# A nanobody at the surface of FliL

The starting design was a nanobody (VHH) modelled against FliL, a flagellar protein from Gammaproteobacteria. Its CDR1 and CDR2 loops rested on the target's helices, while CDR3 lay between a helix and a neighbouring strand. All structures and binding effects described here were computed, not measured.

Target sequence: MNLIQPHRLLSLMLRRIASYSALFFLLLSTAAFAGDDDDEEGAVANSVYVQVQPAFVTNYGGGDRLRYMKVEVTLRVLGSQGEKQVSHHMPAIKDTLLGLFALQTSASIGSSEGKEALRQQALTSVNQILEQEDKSSHLQDLLFTSFVAHR

Starting nanobody: QVQLQESGGGLVQPGGSLRLSCAASGDFFRAIAVGWYRQAPGHQRELVAVKLRYLPTIYTESVKGRFTISRDNARKMVYLQMNSLKPEDTAVYYCNAVTRGRSPEGIAYSSYWGQGTQVTVSS

In silico complex, binder last:
Amino acid sequence: MNLIQPHRLLSLMLRRIASYSALFFLLLSTAAFAGDDDDEEGAVANSVYVQVQPAFVTNYGGGDRLRYMKVEVTLRVLGSQGEKQVSHHMPAIKDTLLGLFALQTSASIGSSEGKEALRQQALTSVNQILEQEDKSSHLQDLLFTSFVAHR
Amino acid sequence: QVQLQESGGGLVQPGGSLRLSCAASGDFFRAIAVGWYRQAPGHQRELVAVKLRYLPTIYTESVKGRFTISRDNARKMVYLQMNSLKPEDTAVYYCNAVTRGRSPEGIAYSSYWGQGTQVTVSS
Repeated sequence: MNLIQPHRLLSLMLRRIASYSALFFLLLSTAAFAGDDDDEEGAVANSVYVQVQPAFVTNYGGGDRLRYMKVEVTLRVLGSQGEKQVSHHMPAIKDTLLGLFALQTSASIGSSEGKEALRQQALTSVNQILEQEDKSSHLQDLLFTSFVAHR
Repeated sequence: QVQLQESGGGLVQPGGSLRLSCAASGDFFRAIAVGWYRQAPGHQRELVAVKLRYLPTIYTESVKGRFTISRDNARKMVYLQMNSLKPEDTAVYYCNAVTRGRSPEGIAYSSYWGQGTQVTVSS
């Protein structure tokens, strides 16, 4: 199955969440970056975390044993504009994530590498929706804040 | 609930074409994804194509450019047009639909499958 493409780049290079937001060098307020396209950000770029609720679960196995996967997803977005953007498109985001999770197999999620590939695919897919709908995306990262899978 | 019935499989020579059909009944309009999978003897079932509601269609690499999935909501049909068939495409092909399911613990999906249709590509 080639729907998950593991990339070793970028997958979670921004894990300095608490520290960076405090110290991220008020230098980011150095004005007017023409190239970065963030004109709507007035003062300080802040990450906002939006939890996708409720969690995703696959709890419909018929038959003689329970099969399920439970995933809690959190979106890291840029500022209040990012928060508004993902909240506005949340139904499409949820359906898309659910569709991607429904494609998974024991093989595709049986390893940490497979879970990371899925996370990257989810991030790319949600960015694609936001760019298609709004021409830009304020989504910075997608996190699996809980991932439980049974076979 | 969605019920799926495949048809259109058969024996075809290499280079030939087939069109698989999948007739759906029930809550087909609620499907957030529809797709085709295949399983060759001794192999795991693998994705061939899936059409998600909000994303471009996903094809496994070996069929890109040769196969096309389509969905006709009015007729409750899913199709797989298969061109330039190769012996490696020999398998049982299964239609799949995914809907939102119900779970007290969260957002869930339900997955529905047909019984499969045999495609054999041989000289």

Residues are numbered sequentially along each chain, not by an antibody scheme. Binder R53 and R100 formed salt bridges with target D95, and binder I32 lay against target D95 and L98. In CDR2, V50, L52, Y54, L55 and P56 spread across the helices. In CDR3, I107 paired its backbone with target A55 and V57, and Y109 reached target T58, L98 and A102.

## The CDR2 rim and the target strand

Trial 1 changed P to E at position 56, and predicted affinity improved. The proline had rested on target Q128, whereas the glutamate found no lasting partner, and binder L55 also lost touch with Q128. These contacts do not explain the gain. The variant became the reference, the best design so far and the basis for subsequent mutations.

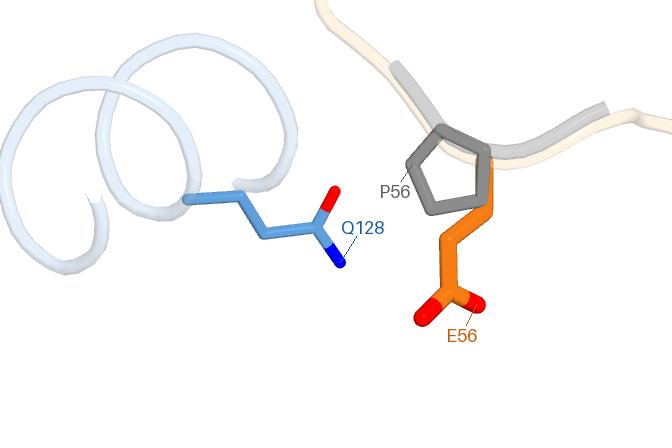
P to E at position 56 near target Q128, with the old side chain gray, the new one orange and target residues blue. These views use one predicted model apiece and draw its polar contacts as dashes; some don't hold up in repeat predictions, and the text doesn't count them.

With G to V at position 106 in trial 2, the binder was predicted to hold the target about as firmly. Glycine had only grazed target P54, A55 and V57. Valine settled against V57, and binder R100 gained contact with target K94, but the added packing brought no clear benefit. The reference was unchanged.

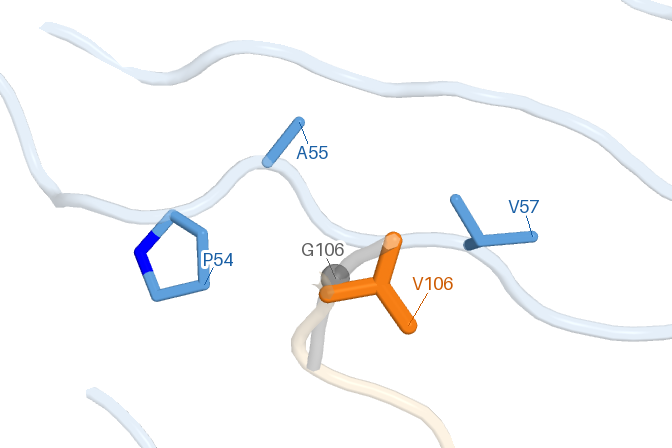
G to V at position 106, with target P54, A55 and V57.

Trial 3 combined G to L at position 101, G to V at position 106 and A to S at position 108, and the computed consequence for complex formation was a gain. Binder V106 and R100 behaved as in trial 2, while position 101 made no stable contact before or after. At 108, a light touch on target V57 and L98 gave way to a hydrogen bond to the V57 backbone. Since the valine alone had been neutral, the gain probably needed at least one of its companions. All three were carried forward.

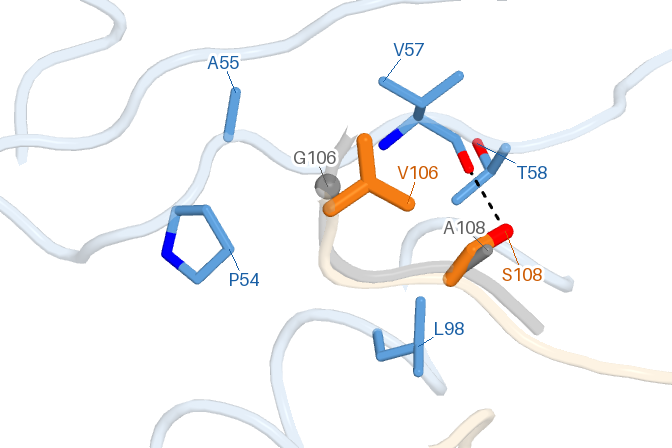
G to V at position 106 and A to S at position 108, with target P54, A55, V57, T58 and L98.

## Along the helix bearing target D95 and L98

Trial 4 changed Y to Q at position 54, and predicted affinity worsened sharply. The CDR2 tyrosine had spanned target A92, D95 and I129, but glutamine reached only I129. A narrow, flexible amide probably could not cover this helical surface as the broad ring had. The tyrosine stayed.

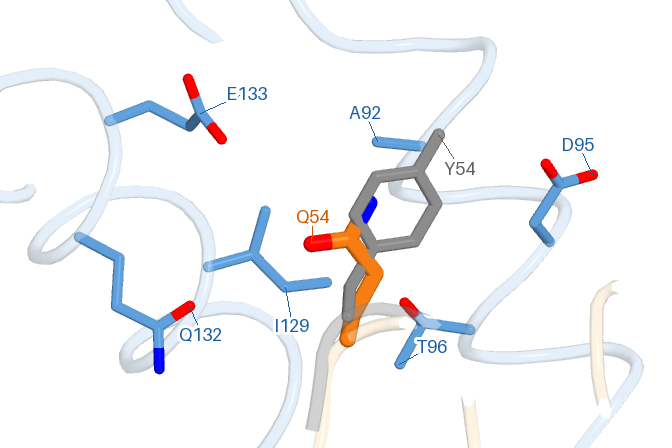
Y to Q at position 54, with target residues including A92, D95 and I129.

With I to N at position 32, I to F at position 107 and Y to L at position 109 in trial 5, the binder was expected to hold far less firmly. All three original side chains had touched target L98. Binder I107 had also fitted against target P54, F56 and K94, and binder Y109 had a hydrogen bond to the target N59 backbone in the reference. The variant could not be placed reliably and was dropped. Disrupted packing around L98 is plausible, but no single mutation can be blamed.

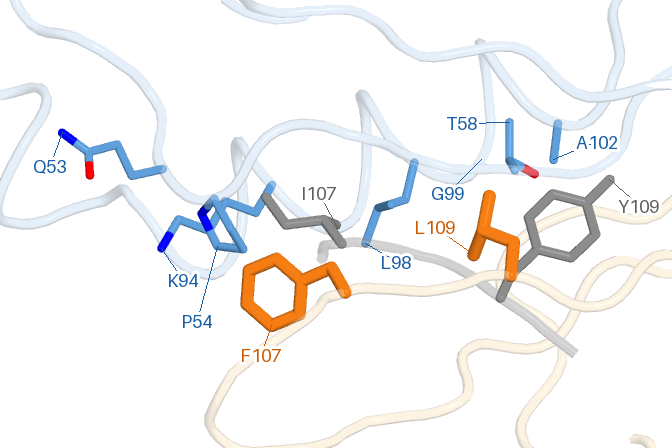
I to F at position 107 and Y to L at position 109, with target residues including P54, T58, K94, L98 and A102.

In trial 6, Y to T at position 109 brought a large loss in modelled complex formation. Threonine hydrogen-bonded to target T58 and still touched L98, but gave up target A102 and the N59 backbone. The binder shifted, and its R100 lost contact with target K94. A hydroxyl on a short side chain apparently could not replace the reach and surface of tyrosine, so the reference stood.

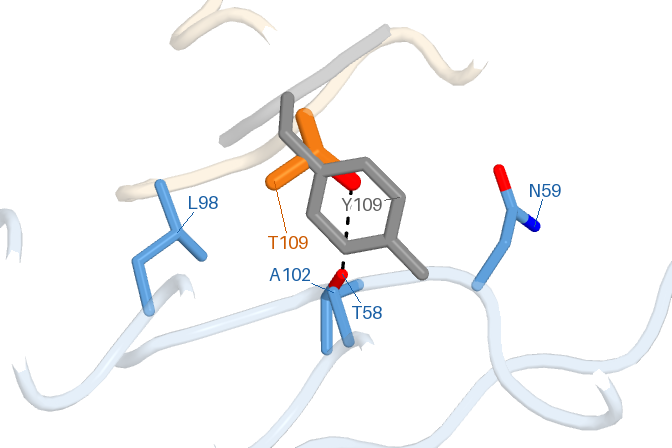
Y to T at position 109 beside target T58, N59, L98 and A102, with the old binder laid onto the new pose.

Trial 7 changed I to P at position 32, and predicted affinity fell steeply. This CDR1 residue kept its contact with target D95 but lost L98. The missing hydrophobic contact may account for the result, although proline also restricts the backbone and could have distorted the loop. Isoleucine was retained.

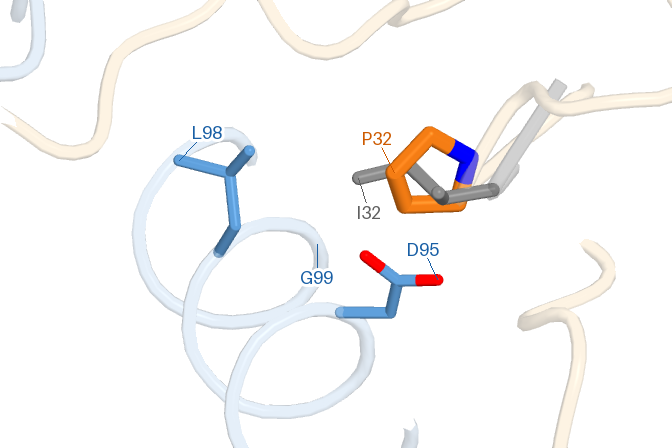
I to P at position 32, with target D95, L98 and G99.

## The CDR2 and CDR3 flanks

With L to N at position 55 and S to A at position 111 in trial 8, the binder was predicted to hold the target more firmly. Leucine had rested on target T96 and S125, while asparagine had no persistent partner. Position 111 had none in either form. However, binder E56 now lay against target S125 and hydrogen-bonded to it. Removing the leucine may have made room for this polar contact, though neither mutation was tested alone. Both entered the reference.

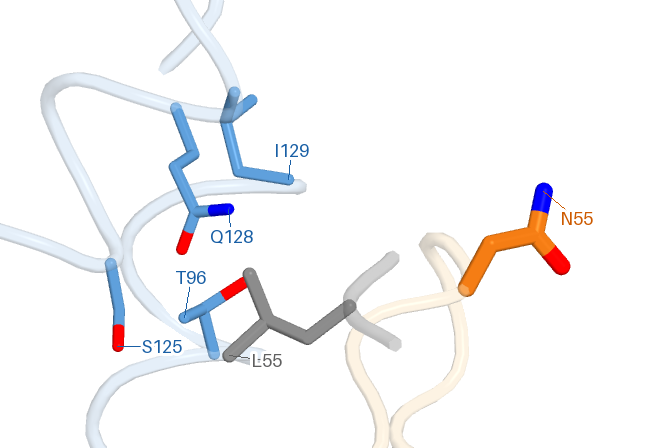
L to N at position 55, with target T96, S125, Q128 and I129.

Trial 9 paired L to Y at position 52 with Y to F at position 109, at a large computed cost to complex formation. Binder L52 had covered target G99 and L100. The new tyrosine touched target G99 and L103 and bonded to the G99 backbone, but binder V50 lost target L103, and binder E56 lost target S125. Phenylalanine at 109 preserved the ring's packing but lacked the hydroxyl for the bond to target N59. Either mutation could have contributed, and neither was kept.

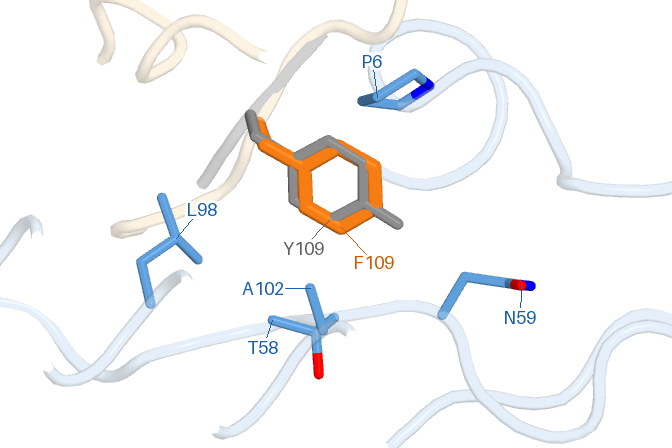
Y to F at position 109 near target T58, N59, L98 and A102, with the old binder laid onto the new pose.

Trial 10 changed Y to T at position 54 and Y to L at position 109, and predicted affinity was much worse. In the reference, binder Y54 lay on target A92 and I129, while binder Y109 bridged strand and helix. The variant had no trustworthy placement, so its contacts are unknown, and it was set aside. The result agreed with the earlier losses on removing either ring.

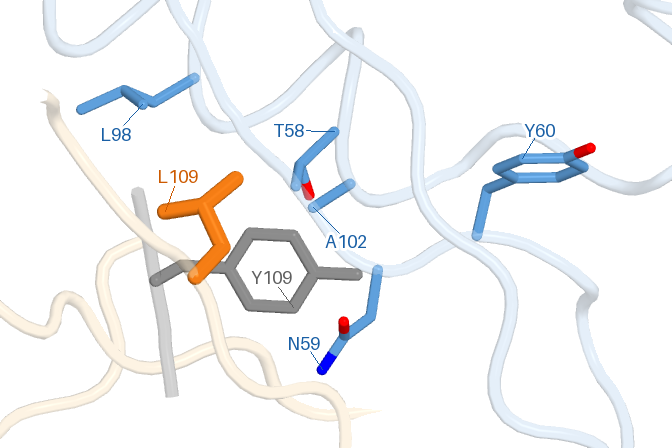
Y to L at position 109, with target T58, N59, Y60, L98 and A102.

With S to G at position 108 in trial 11, the binder was expected to hold about as firmly as the reference. The serine's hydrogen bond to the target V57 backbone disappeared, leaving glycine to brush target V57, T58 and L98. That bond therefore seemed dispensable here, a reason not to credit it with the gain in trial 3. The reference kept its serine.

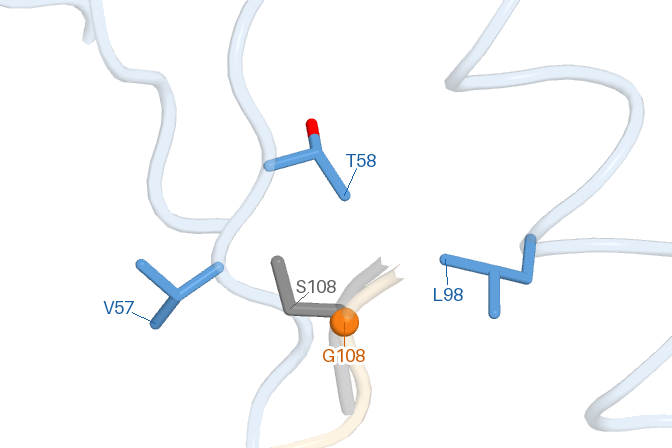
S to G at position 108, with target V57, T58 and L98.

Trial 12 tested L to Y at position 52 alone, and the consequence was a large predicted loss in complex formation. As in trial 9, tyrosine traded target L100 for L103 and bonded to the G99 backbone, while binder V50 and E56 lost their target contacts. Glycine leaves a shallow hollow on a helix, and the one at target G99 probably accommodated leucine better than a long ring. The mutation was discarded. Because it was damaging by itself, trial 9 could not reveal the worth of the hydroxyl on binder Y109.

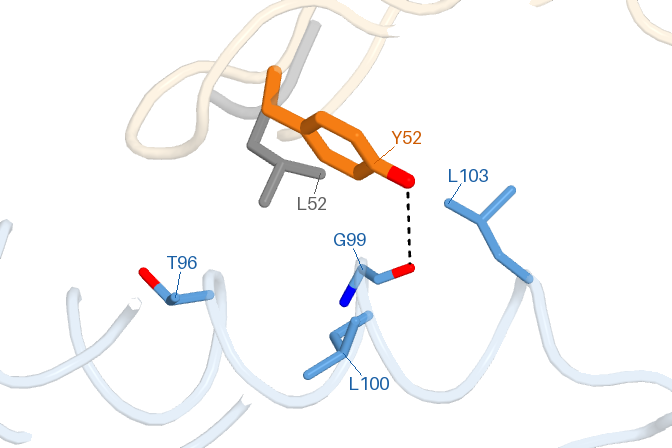
L to Y at position 52, with target T96, G99, L100 and L103.

## The salt bridges and surrounding loops

Trial 13 changed I to F at position 32, R to Y at position 53 and R to K at position 100, and predicted affinity dropped greatly. Both arginines had paired with target D95, binder R100 had also lain along target K94 and L98, and binder I32 had touched target D95 and L98. No dependable bound arrangement emerged, and the reference stood. Tyrosine removes a positive charge, lysine offers a different hydrogen-bonding geometry and phenylalanine adds bulk, so any of them might have mattered.

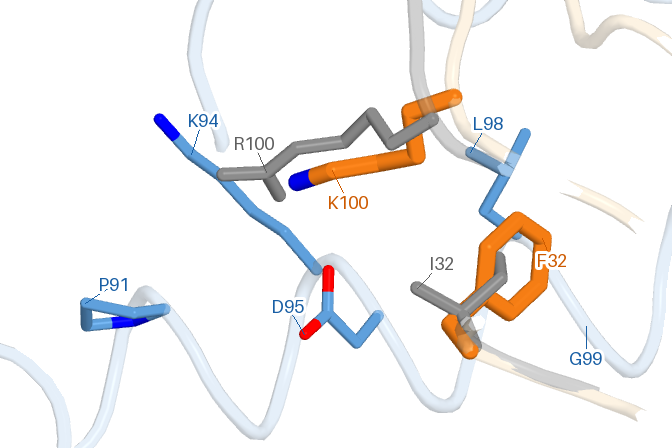
R to K at position 100 and I to F at position 32 near target K94, D95 and L98, with the variant laid onto the earlier design's pose.

With P to I at position 104 and S to F at position 108 in trial 14, the binder was modelled as holding far less firmly. Proline had only skimmed target P54, and serine had bonded to the target V57 backbone. The variant's position on the target was uncertain, and it was not kept. Alanine, serine and glycine had all been accommodated at 108, so phenylalanine may have been too large, but losing the proline could also have reshaped CDR3.

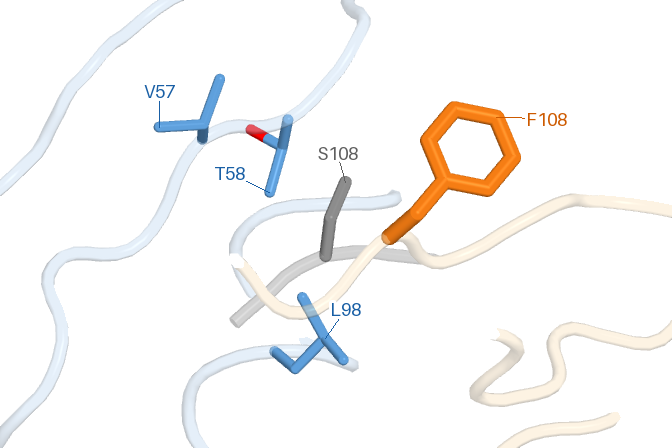
S to F at position 108 near target V57, T58 and L98, with the variant laid onto the earlier design's pose.

Trial 15 combined L to T at position 52, Y to W at position 54 and R to N at position 100, giving a large loss in computed complex formation. The mutations shortened the side chain over target G99 and L100, enlarged the ring beside target A92 and I129, and removed a charged partner of target D95. With no reliable model of the complex, the cause remained unresolved, and the reference was retained.

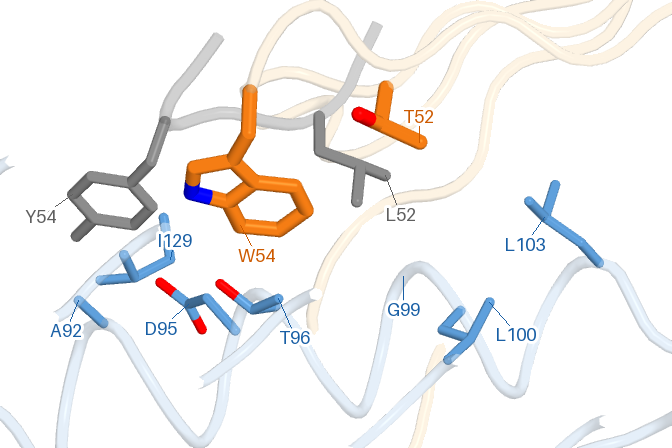
Y to W at position 54 and L to T at position 52, with target residues including A92, G99, L100 and I129.

## The whole interface

The best design overall came from trial 8. It carried L to N at position 55, P to E at position 56, G to L at position 101, G to V at position 106, A to S at position 108 and S to A at position 111. Its predicted binding was far better than that of the starting design, and its interface was modelled with confidence.

Final nanobody: QVQLQESGGGLVQPGGSLRLSCAASGDFFRAIAVGWYRQAPGHQRELVAVKLRYNETIYTESVKGRFTISRDNARKMVYLQMNSLKPEDTAVYYCNAVTRLRSPEVISYSAYWGQGTQVTVSS

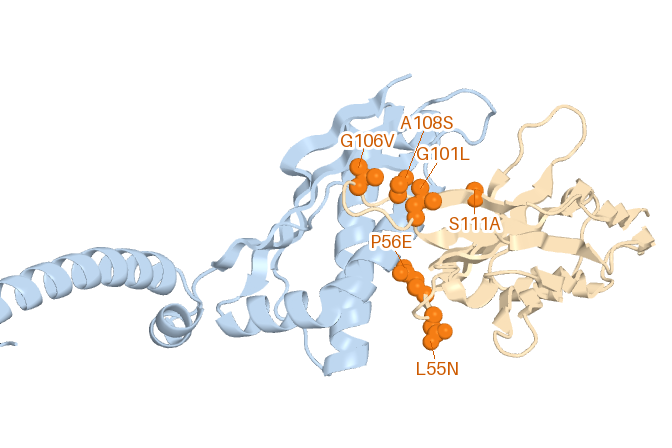
The final complex, with the target pale blue, the binder pale orange and side chains that differ from the start as orange spheres.

The predictions favor a binder that meets target D95 with arginines at 53 and 100 and surrounds target L98 with I32, I107 and Y109, while the backbone at binder position 107 pairs with target A55 and V57. Single mutations support keeping the binder's aliphatic I32 and L52 and its aromatic Y54 and Y109. The case for the arginines and I107 is less direct, resting on their contacts and on combined mutations.

At the binder's edges, the predictions favor polar N55 and E56 near target S125, accept glycine or valine at 106, and accept small residues at 108. They argue against proline at 32, tyrosine at 52, smaller nonaromatic residues at 54 or 109 and, more tentatively, bulk at 108. On this surface, a new hydrogen bond was not predicted to make up for disturbing the central packing.